Student: The target is toxin YoeB from Candidatus Daviesbacteria: MNLDPLRPKTVKYLQNHNLTTKFEKQVELLLRDFRHPGLHNELLEPKEFGVRSFRINRSYRALFIYDQDMDTIRIVKITKHYQ

The starting binder is a nanobody: QVQLQESGGGLVQAGGSLRLSCAASGGFSNNYLLAWFRQAPGKAREFAAGIDWRSGSTDYEDSVKGRFTISRDNAKNTMYLQMNSLKPEDTAVYYCAARFSVLGPLDFPESKMSYWGKGTQVTVSS

Where do they meet?

Tutor: At the target's N-terminal loop and a helical surface bearing Glu24, Val27, Glu28 and Leu31. Numbering is sequential along each chain. All structures and outcomes here are computed, not measured. Each design edits the reference, our best binder so far.

Student: In CDR3, Phe100 packs against target Glu24, Val27, Glu28 and Leu31, and Leu103 against target Leu6, Val11, Thr20 and Glu24. What about phenylalanine 100 to valine with leucine 103 to proline?

Tutor: That design ranks far lower, with no reliable pose. Valine may cover too little surface, and proline cannot donate Leu103's backbone hydrogen bond to target Glu24, but their effects are inseparable.

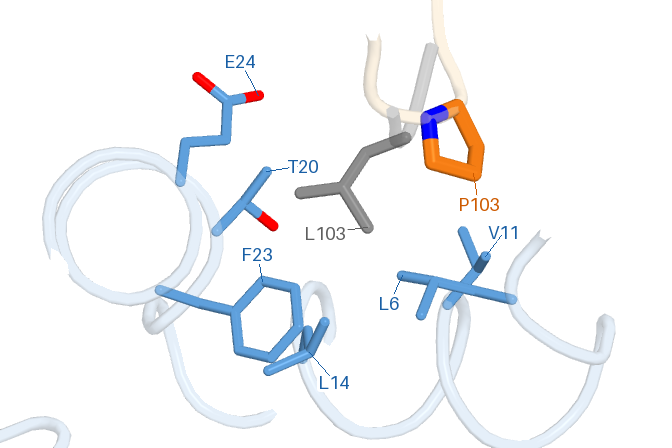
Leucine 103 (gray) to proline (orange), with target residues including Leu6, Val11, Thr20 and Glu24 in blue. Each close-up shows one of several predicted models, with close polar atoms joined by dashes; only those that persist from model to model count as bonds in the text.

Student: Tyr32, in CDR1, hydrogen-bonds to target Glu28. How about tyrosine 32 to aspartate with leucine 103 to arginine?

Tutor: Predicted binding is weaker, and the pose is uncertain. Aspartate may repel the glutamate, or arginine may suit leucine's largely nonpolar patch poorly.

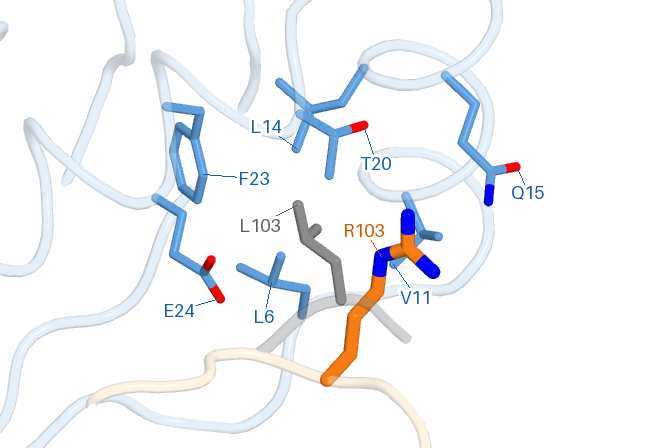
Leucine 103 to arginine, with target Leu6, Val11, Thr20 and Glu24.

Student: Asn31 grazes target Leu3 and Leu31. And asparagine 31 to aspartate?

Tutor: It ranks about level, so the reference stays. The similarly sized aspartate grazes the same residues. Binder Leu103 gains contact with target Leu14, while Arg54, in CDR2, loses its hydrogen bond to the target's Leu3 backbone.

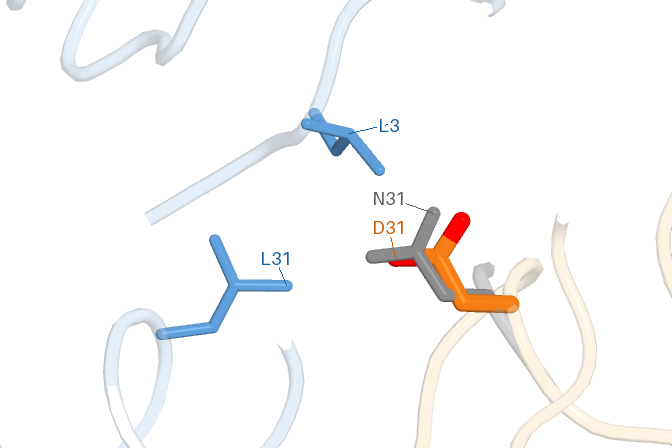
Asparagine 31 to aspartate, with target Leu3 and Leu31.

Student: Ser101 brushes target Glu24, and Pro105 has no stable contact. What of serine 101 to threonine with proline 105 to glutamate?

Tutor: Predicted binding is stronger, and this becomes the reference. Thr101 hydrogen-bonds to target Glu24, Glu105 stays free, and binder Asn30 and Asn31 bond to target Asn2 and Leu3. Binder Leu103 loses target Leu6 and Glu24. The new bonds may outweigh those losses, though neither edit is isolated.

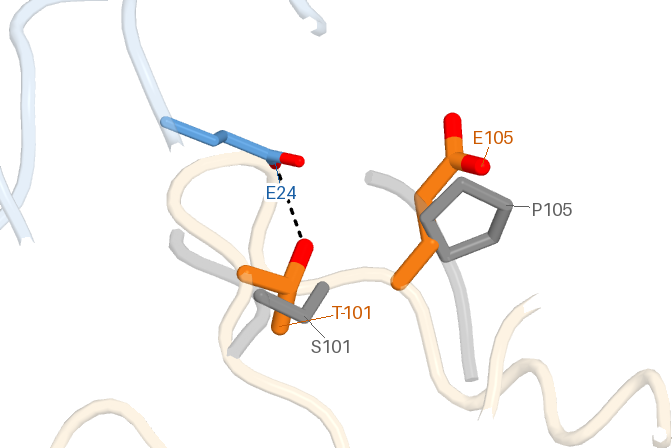
Serine 101 to threonine and proline 105 to glutamate, with target Glu24.

Student: Arg54 now bonds to target Leu3 and rests against target Pro5, while Leu103 touches target Thr20. What about arginine 54 to asparagine with leucine 103 to glutamine?

Tutor: The pair is inferior by the score. Gln103 touches target Val11 and hydrogen-bonds to target Gln15, but Asn54 disengages, perhaps being too short.

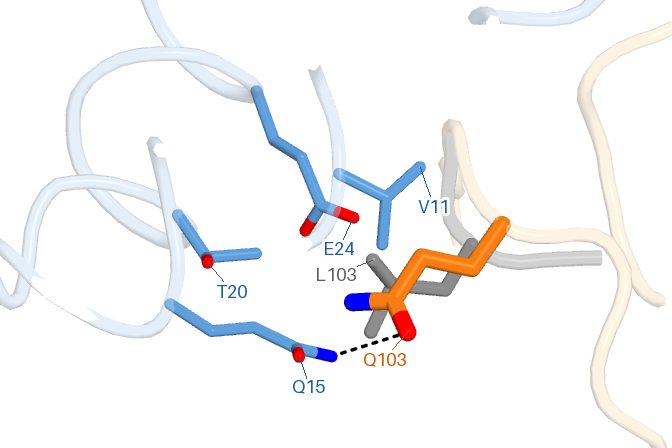
Leucine 103 to glutamine, with target Val11, Gln15, Thr20 and Glu24.

Student: Thr101 bonds to target Glu24. What does threonine 101 to tyrosine do?

Tutor: It ranks lower. Tyrosine only skims the glutamate, probably holding its hydroxyl too far out, and binder Val102 loses contact with target Phe23.

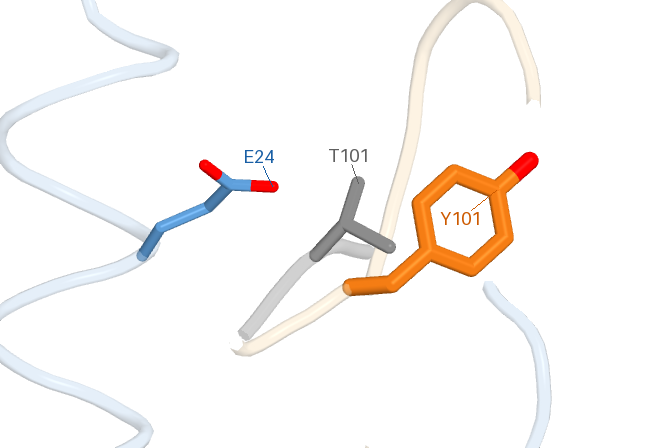
Threonine 101 to tyrosine, with target Glu24.

Student: Phe100 still lies across the target helix, and Leu103 on target Thr20. And phenylalanine 100 to aspartate with leucine 103 to isoleucine?

Tutor: This design is far less likely to bind, by the model, and has no dependable pose. A negative charge between target Glu24 and Glu28 is the likelier cause, although isoleucine could contribute.

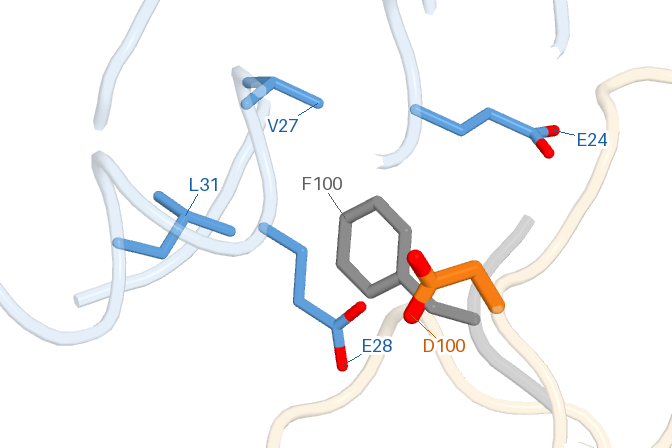
Phenylalanine 100 to aspartate, overlaid on the earlier pose, with target Glu24, Val27, Glu28 and Leu31.

Student: Phe28, in CDR1, has no lasting contact. How does phenylalanine 28 to asparagine fare?

Tutor: It ranks higher and is carried forward. Asn28 merely brushes target Met1, while binder Asn31 loses its bond to target Leu3 and binder Val102 its packing there. These contacts don't explain the gain.

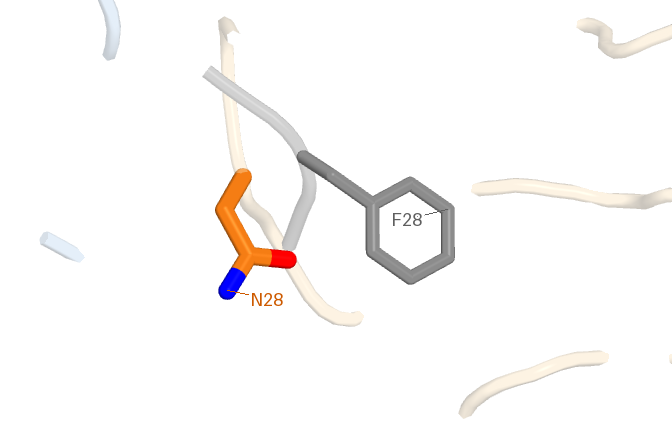
Phenylalanine 28 to asparagine, with no target residue close enough to draw.

Student: With Arg54 holding target Leu3 and Pro5, what about arginine 54 to phenylalanine?

Tutor: Predicted binding is much weaker. Both contacts vanish, plausibly because the ring cannot donate a hydrogen bond to the backbone.

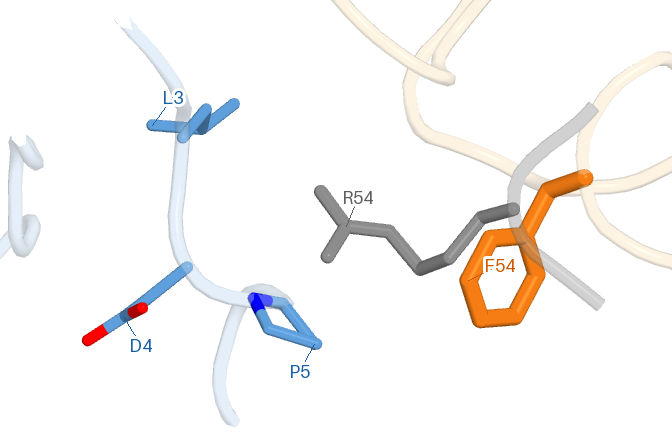
Arginine 54 to phenylalanine, with target Leu3, Asp4 and Pro5.

Student: And arginine 54 to methionine, from those same contacts?

Tutor: That also ranks far lower. Methionine makes no steady contact, and binder Asn31 slips off target Leu3. A long, flexible chain apparently isn't enough.

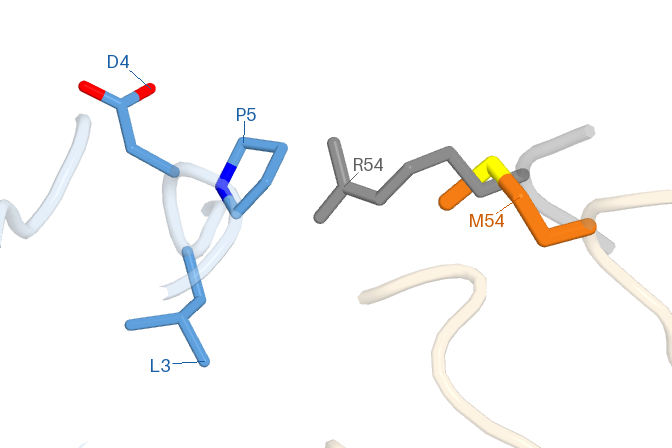
Arginine 54 to methionine, with target Leu3, Asp4 and Pro5.

Student: Ser29 lightly touches target Met1, Asn2 and Leu31. What comes of serine 29 to leucine?

Tutor: It is superior by the score and becomes the reference. Leu29 has no stable contact, but binder Asn28 now hydrogen-bonds to target Asn2, suggesting an indirect effect on CDR1's shape.

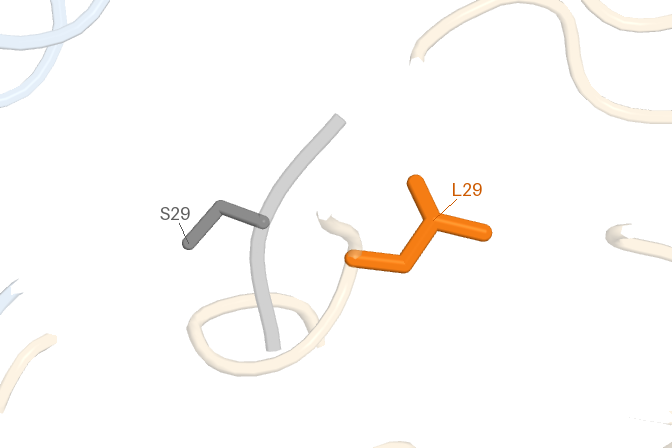
Serine 29 to leucine, with the old binder overlaid on the new pose and no target residue nearby.

Student: In this reference, Arg54 only grazes target Pro5. What about arginine 54 to lysine?

Tutor: Predicted binding is weaker. Lysine doesn't engage, although binder Val102 and Leu103 pick up target Leu3 and Val11. Positive charge alone seems insufficient; arginine's flat, hydrogen-bonding tip may matter.

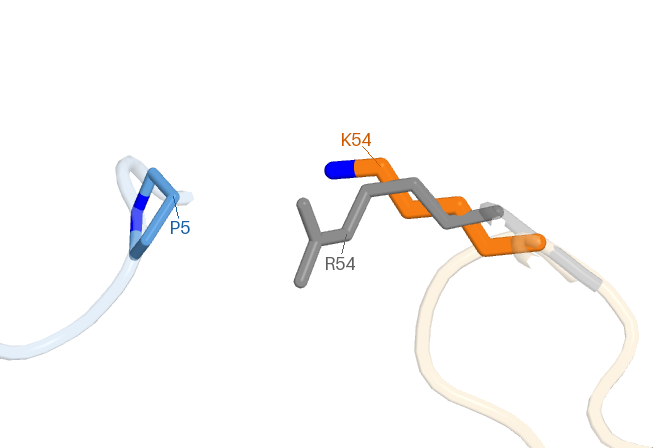
Arginine 54 to lysine, with target Pro5.

Student: Neither Ser57 in CDR2 nor Gly104 in CDR3 holds the target. And serine 57 to arginine with glycine 104 to serine?

Tutor: The design ranks higher, and both edits are kept. Neither new residue makes a lasting contact, so the gain is unexplained.

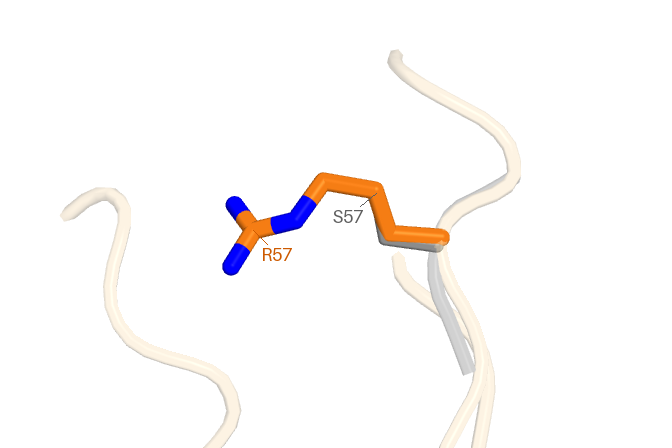
Serine 57 to arginine, with no target residue within drawing range.

Student: Asn31 rests against target Leu3. What about asparagine 31 to isoleucine?

Tutor: By the model, binding is much less likely. Isoleucine only skims target Leu3 and Leu31. Since aspartate is tolerated in the starting design, this position may prefer a small polar side chain.

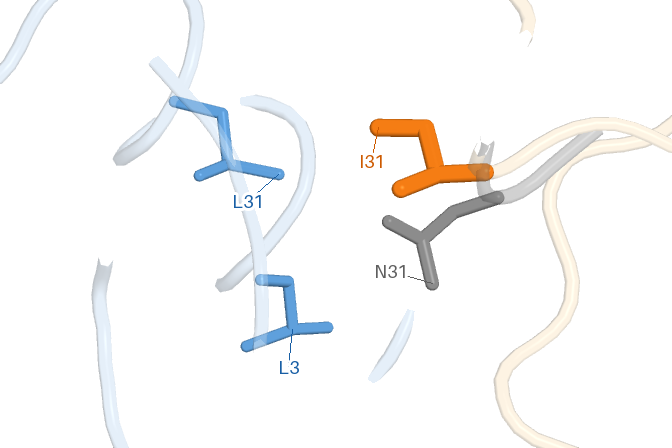
Asparagine 31 to isoleucine, with target Leu3 and Leu31.

Student: Tyr115, in CDR3, packs against target Glu28 and hydrogen-bonds to it. How about tyrosine 115 to valine?

Tutor: It ranks lower. Valine loses both contacts, presumably lacking the reach and the hydroxyl. A new bond from binder Asn28 to the target's Met1 backbone doesn't compensate.

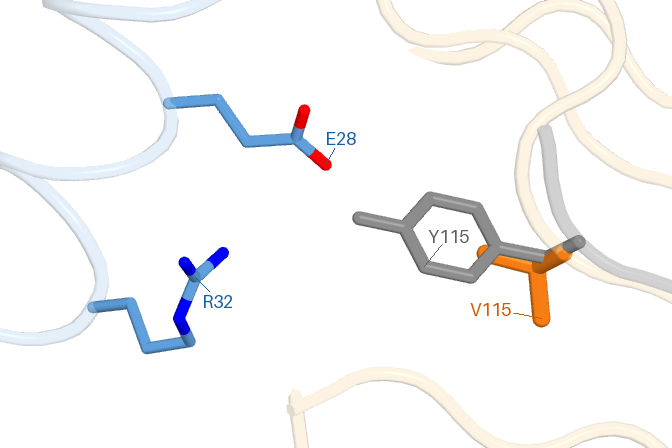
Tyrosine 115 to valine, with target Glu28 and Arg32.

Student: Tyr32 bonds to target Glu28, and Thr101 to target Glu24. What of tyrosine 32 to glutamate with threonine 101 to proline?

Tutor: Predicted binding is far weaker, with no trustworthy pose. Both hydroxyls are gone, and charge repulsion or a distorted CDR3 could add to the cost.

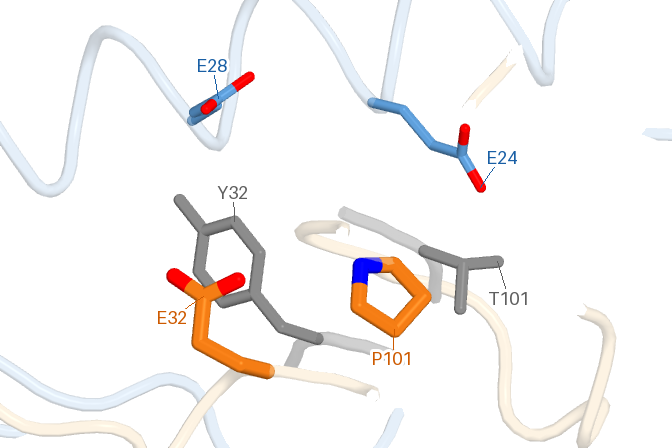
Tyrosine 32 to glutamate and threonine 101 to proline, with target Glu24 and Glu28.

Student: Asn28 bonds to target Asn2, and Arg54 again holds target Leu3 and Pro5. What about asparagine 28 to phenylalanine with arginine 54 to serine?

Tutor: That is inferior by the score. Phe28 brushes target Met1 and Asn2, and Ser54 disengages, though binder Asn30 gains a bond to target Asn2. This pair alone can't tell us which loss matters.

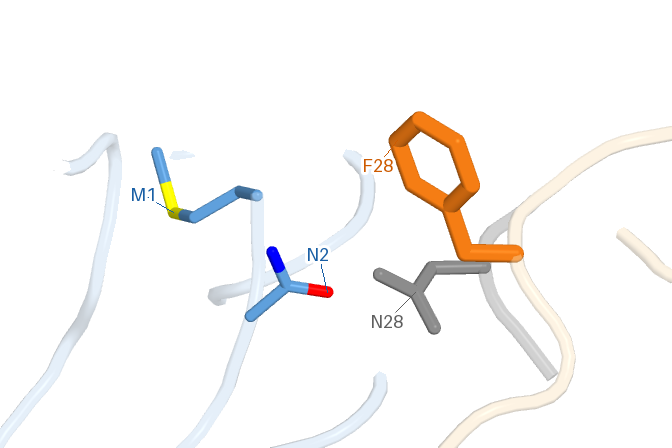
Asparagine 28 to phenylalanine, with target Met1 and Asn2.

Student: And asparagine 28 to phenylalanine alone, starting from that bond to target Asn2?

Tutor: The ranking is essentially unchanged, so Asn28 stays. Phe28 packs against target Met1 and Asn2, and binder Gln1 against target Arg32, perhaps offsetting the lost bond. That implicates Ser54 in the previous design, and suggests asparagine's earlier advantage depends on context.

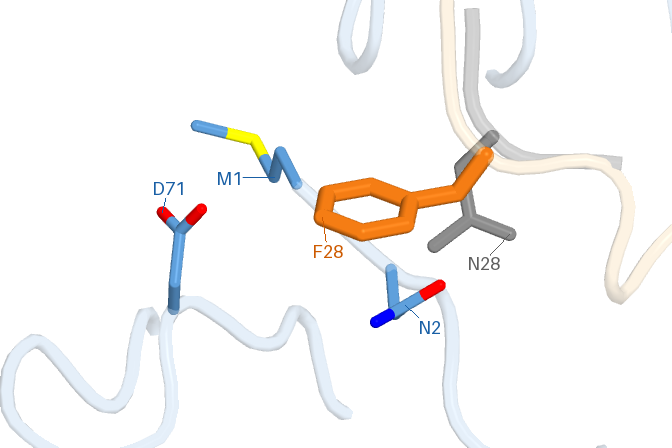
Asparagine 28 to phenylalanine, with target Met1, Asn2 and Asp71.

Student: Tyr32 both packs against and bonds to target Glu28. What does tyrosine 32 to lysine do?

Tutor: It ranks far lower. Despite its opposite charge, lysine hardly meets the glutamate, and binder Asn31 and Tyr115 lose their packing on the target. The ring probably helps organize this patch.

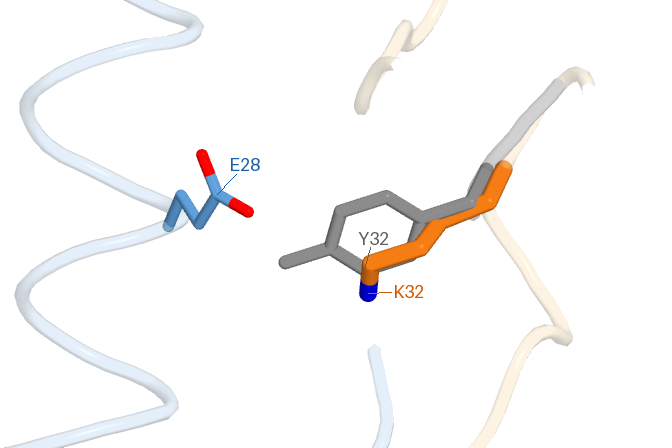
Tyrosine 32 to lysine, with target Glu28.

Student: Which design is best overall?

Tutor: The reference carrying Asn28, Leu29, Arg57, Thr101, Ser104 and Glu105. It ranks far higher than the start, with a confidently predicted interface: QVQLQESGGGLVQAGGSLRLSCAASGGNLNNYLLAWFRQAPGKAREFAAGIDWRSGRTDYEDSVKGRFTISRDNAKNTMYLQMNSLKPEDTAVYYCAARFTVLSELDFPESKMSYWGKGTQVTVSS

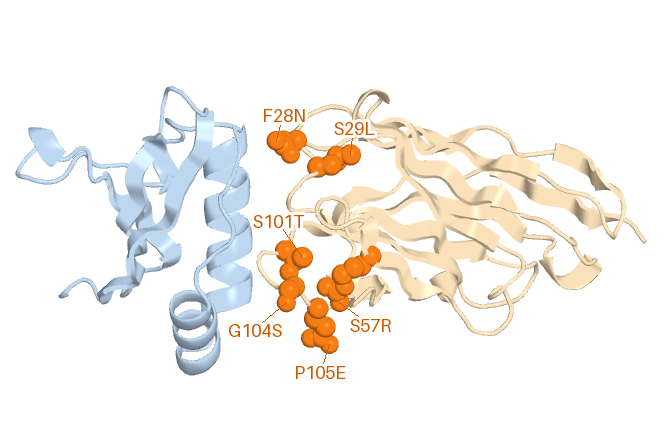
The whole final complex, with the target pale blue, the binder pale orange and side chains differing from the start as orange spheres.

Student: So what does this target want from a binder?

Tutor: On the helix, the predictions favor neutral hydrogen-bond donors and broad packing. Binder Tyr32 and Tyr115 offer rings and hydroxyls to target Glu28, while the binder's compact Thr101 and the backbone of its Val102 bond to target Glu24. Binder Phe100, Val102 and Leu103 supply nonpolar packing, though the edits at 100 and 103 all come in pairs.

At the target's N-terminal loop, they favor binder Arg54 against the backbone and a small polar residue at binder position 31. Position 28 is more forgiving, and residues without direct contacts can also help.

They disfavor replacing Arg54, even with lysine, putting a charge at 32, isoleucine at 31 or a bulky ring at 101, and removing the rings at 100 or 115. An acidic patch does not necessarily call for a positive partner.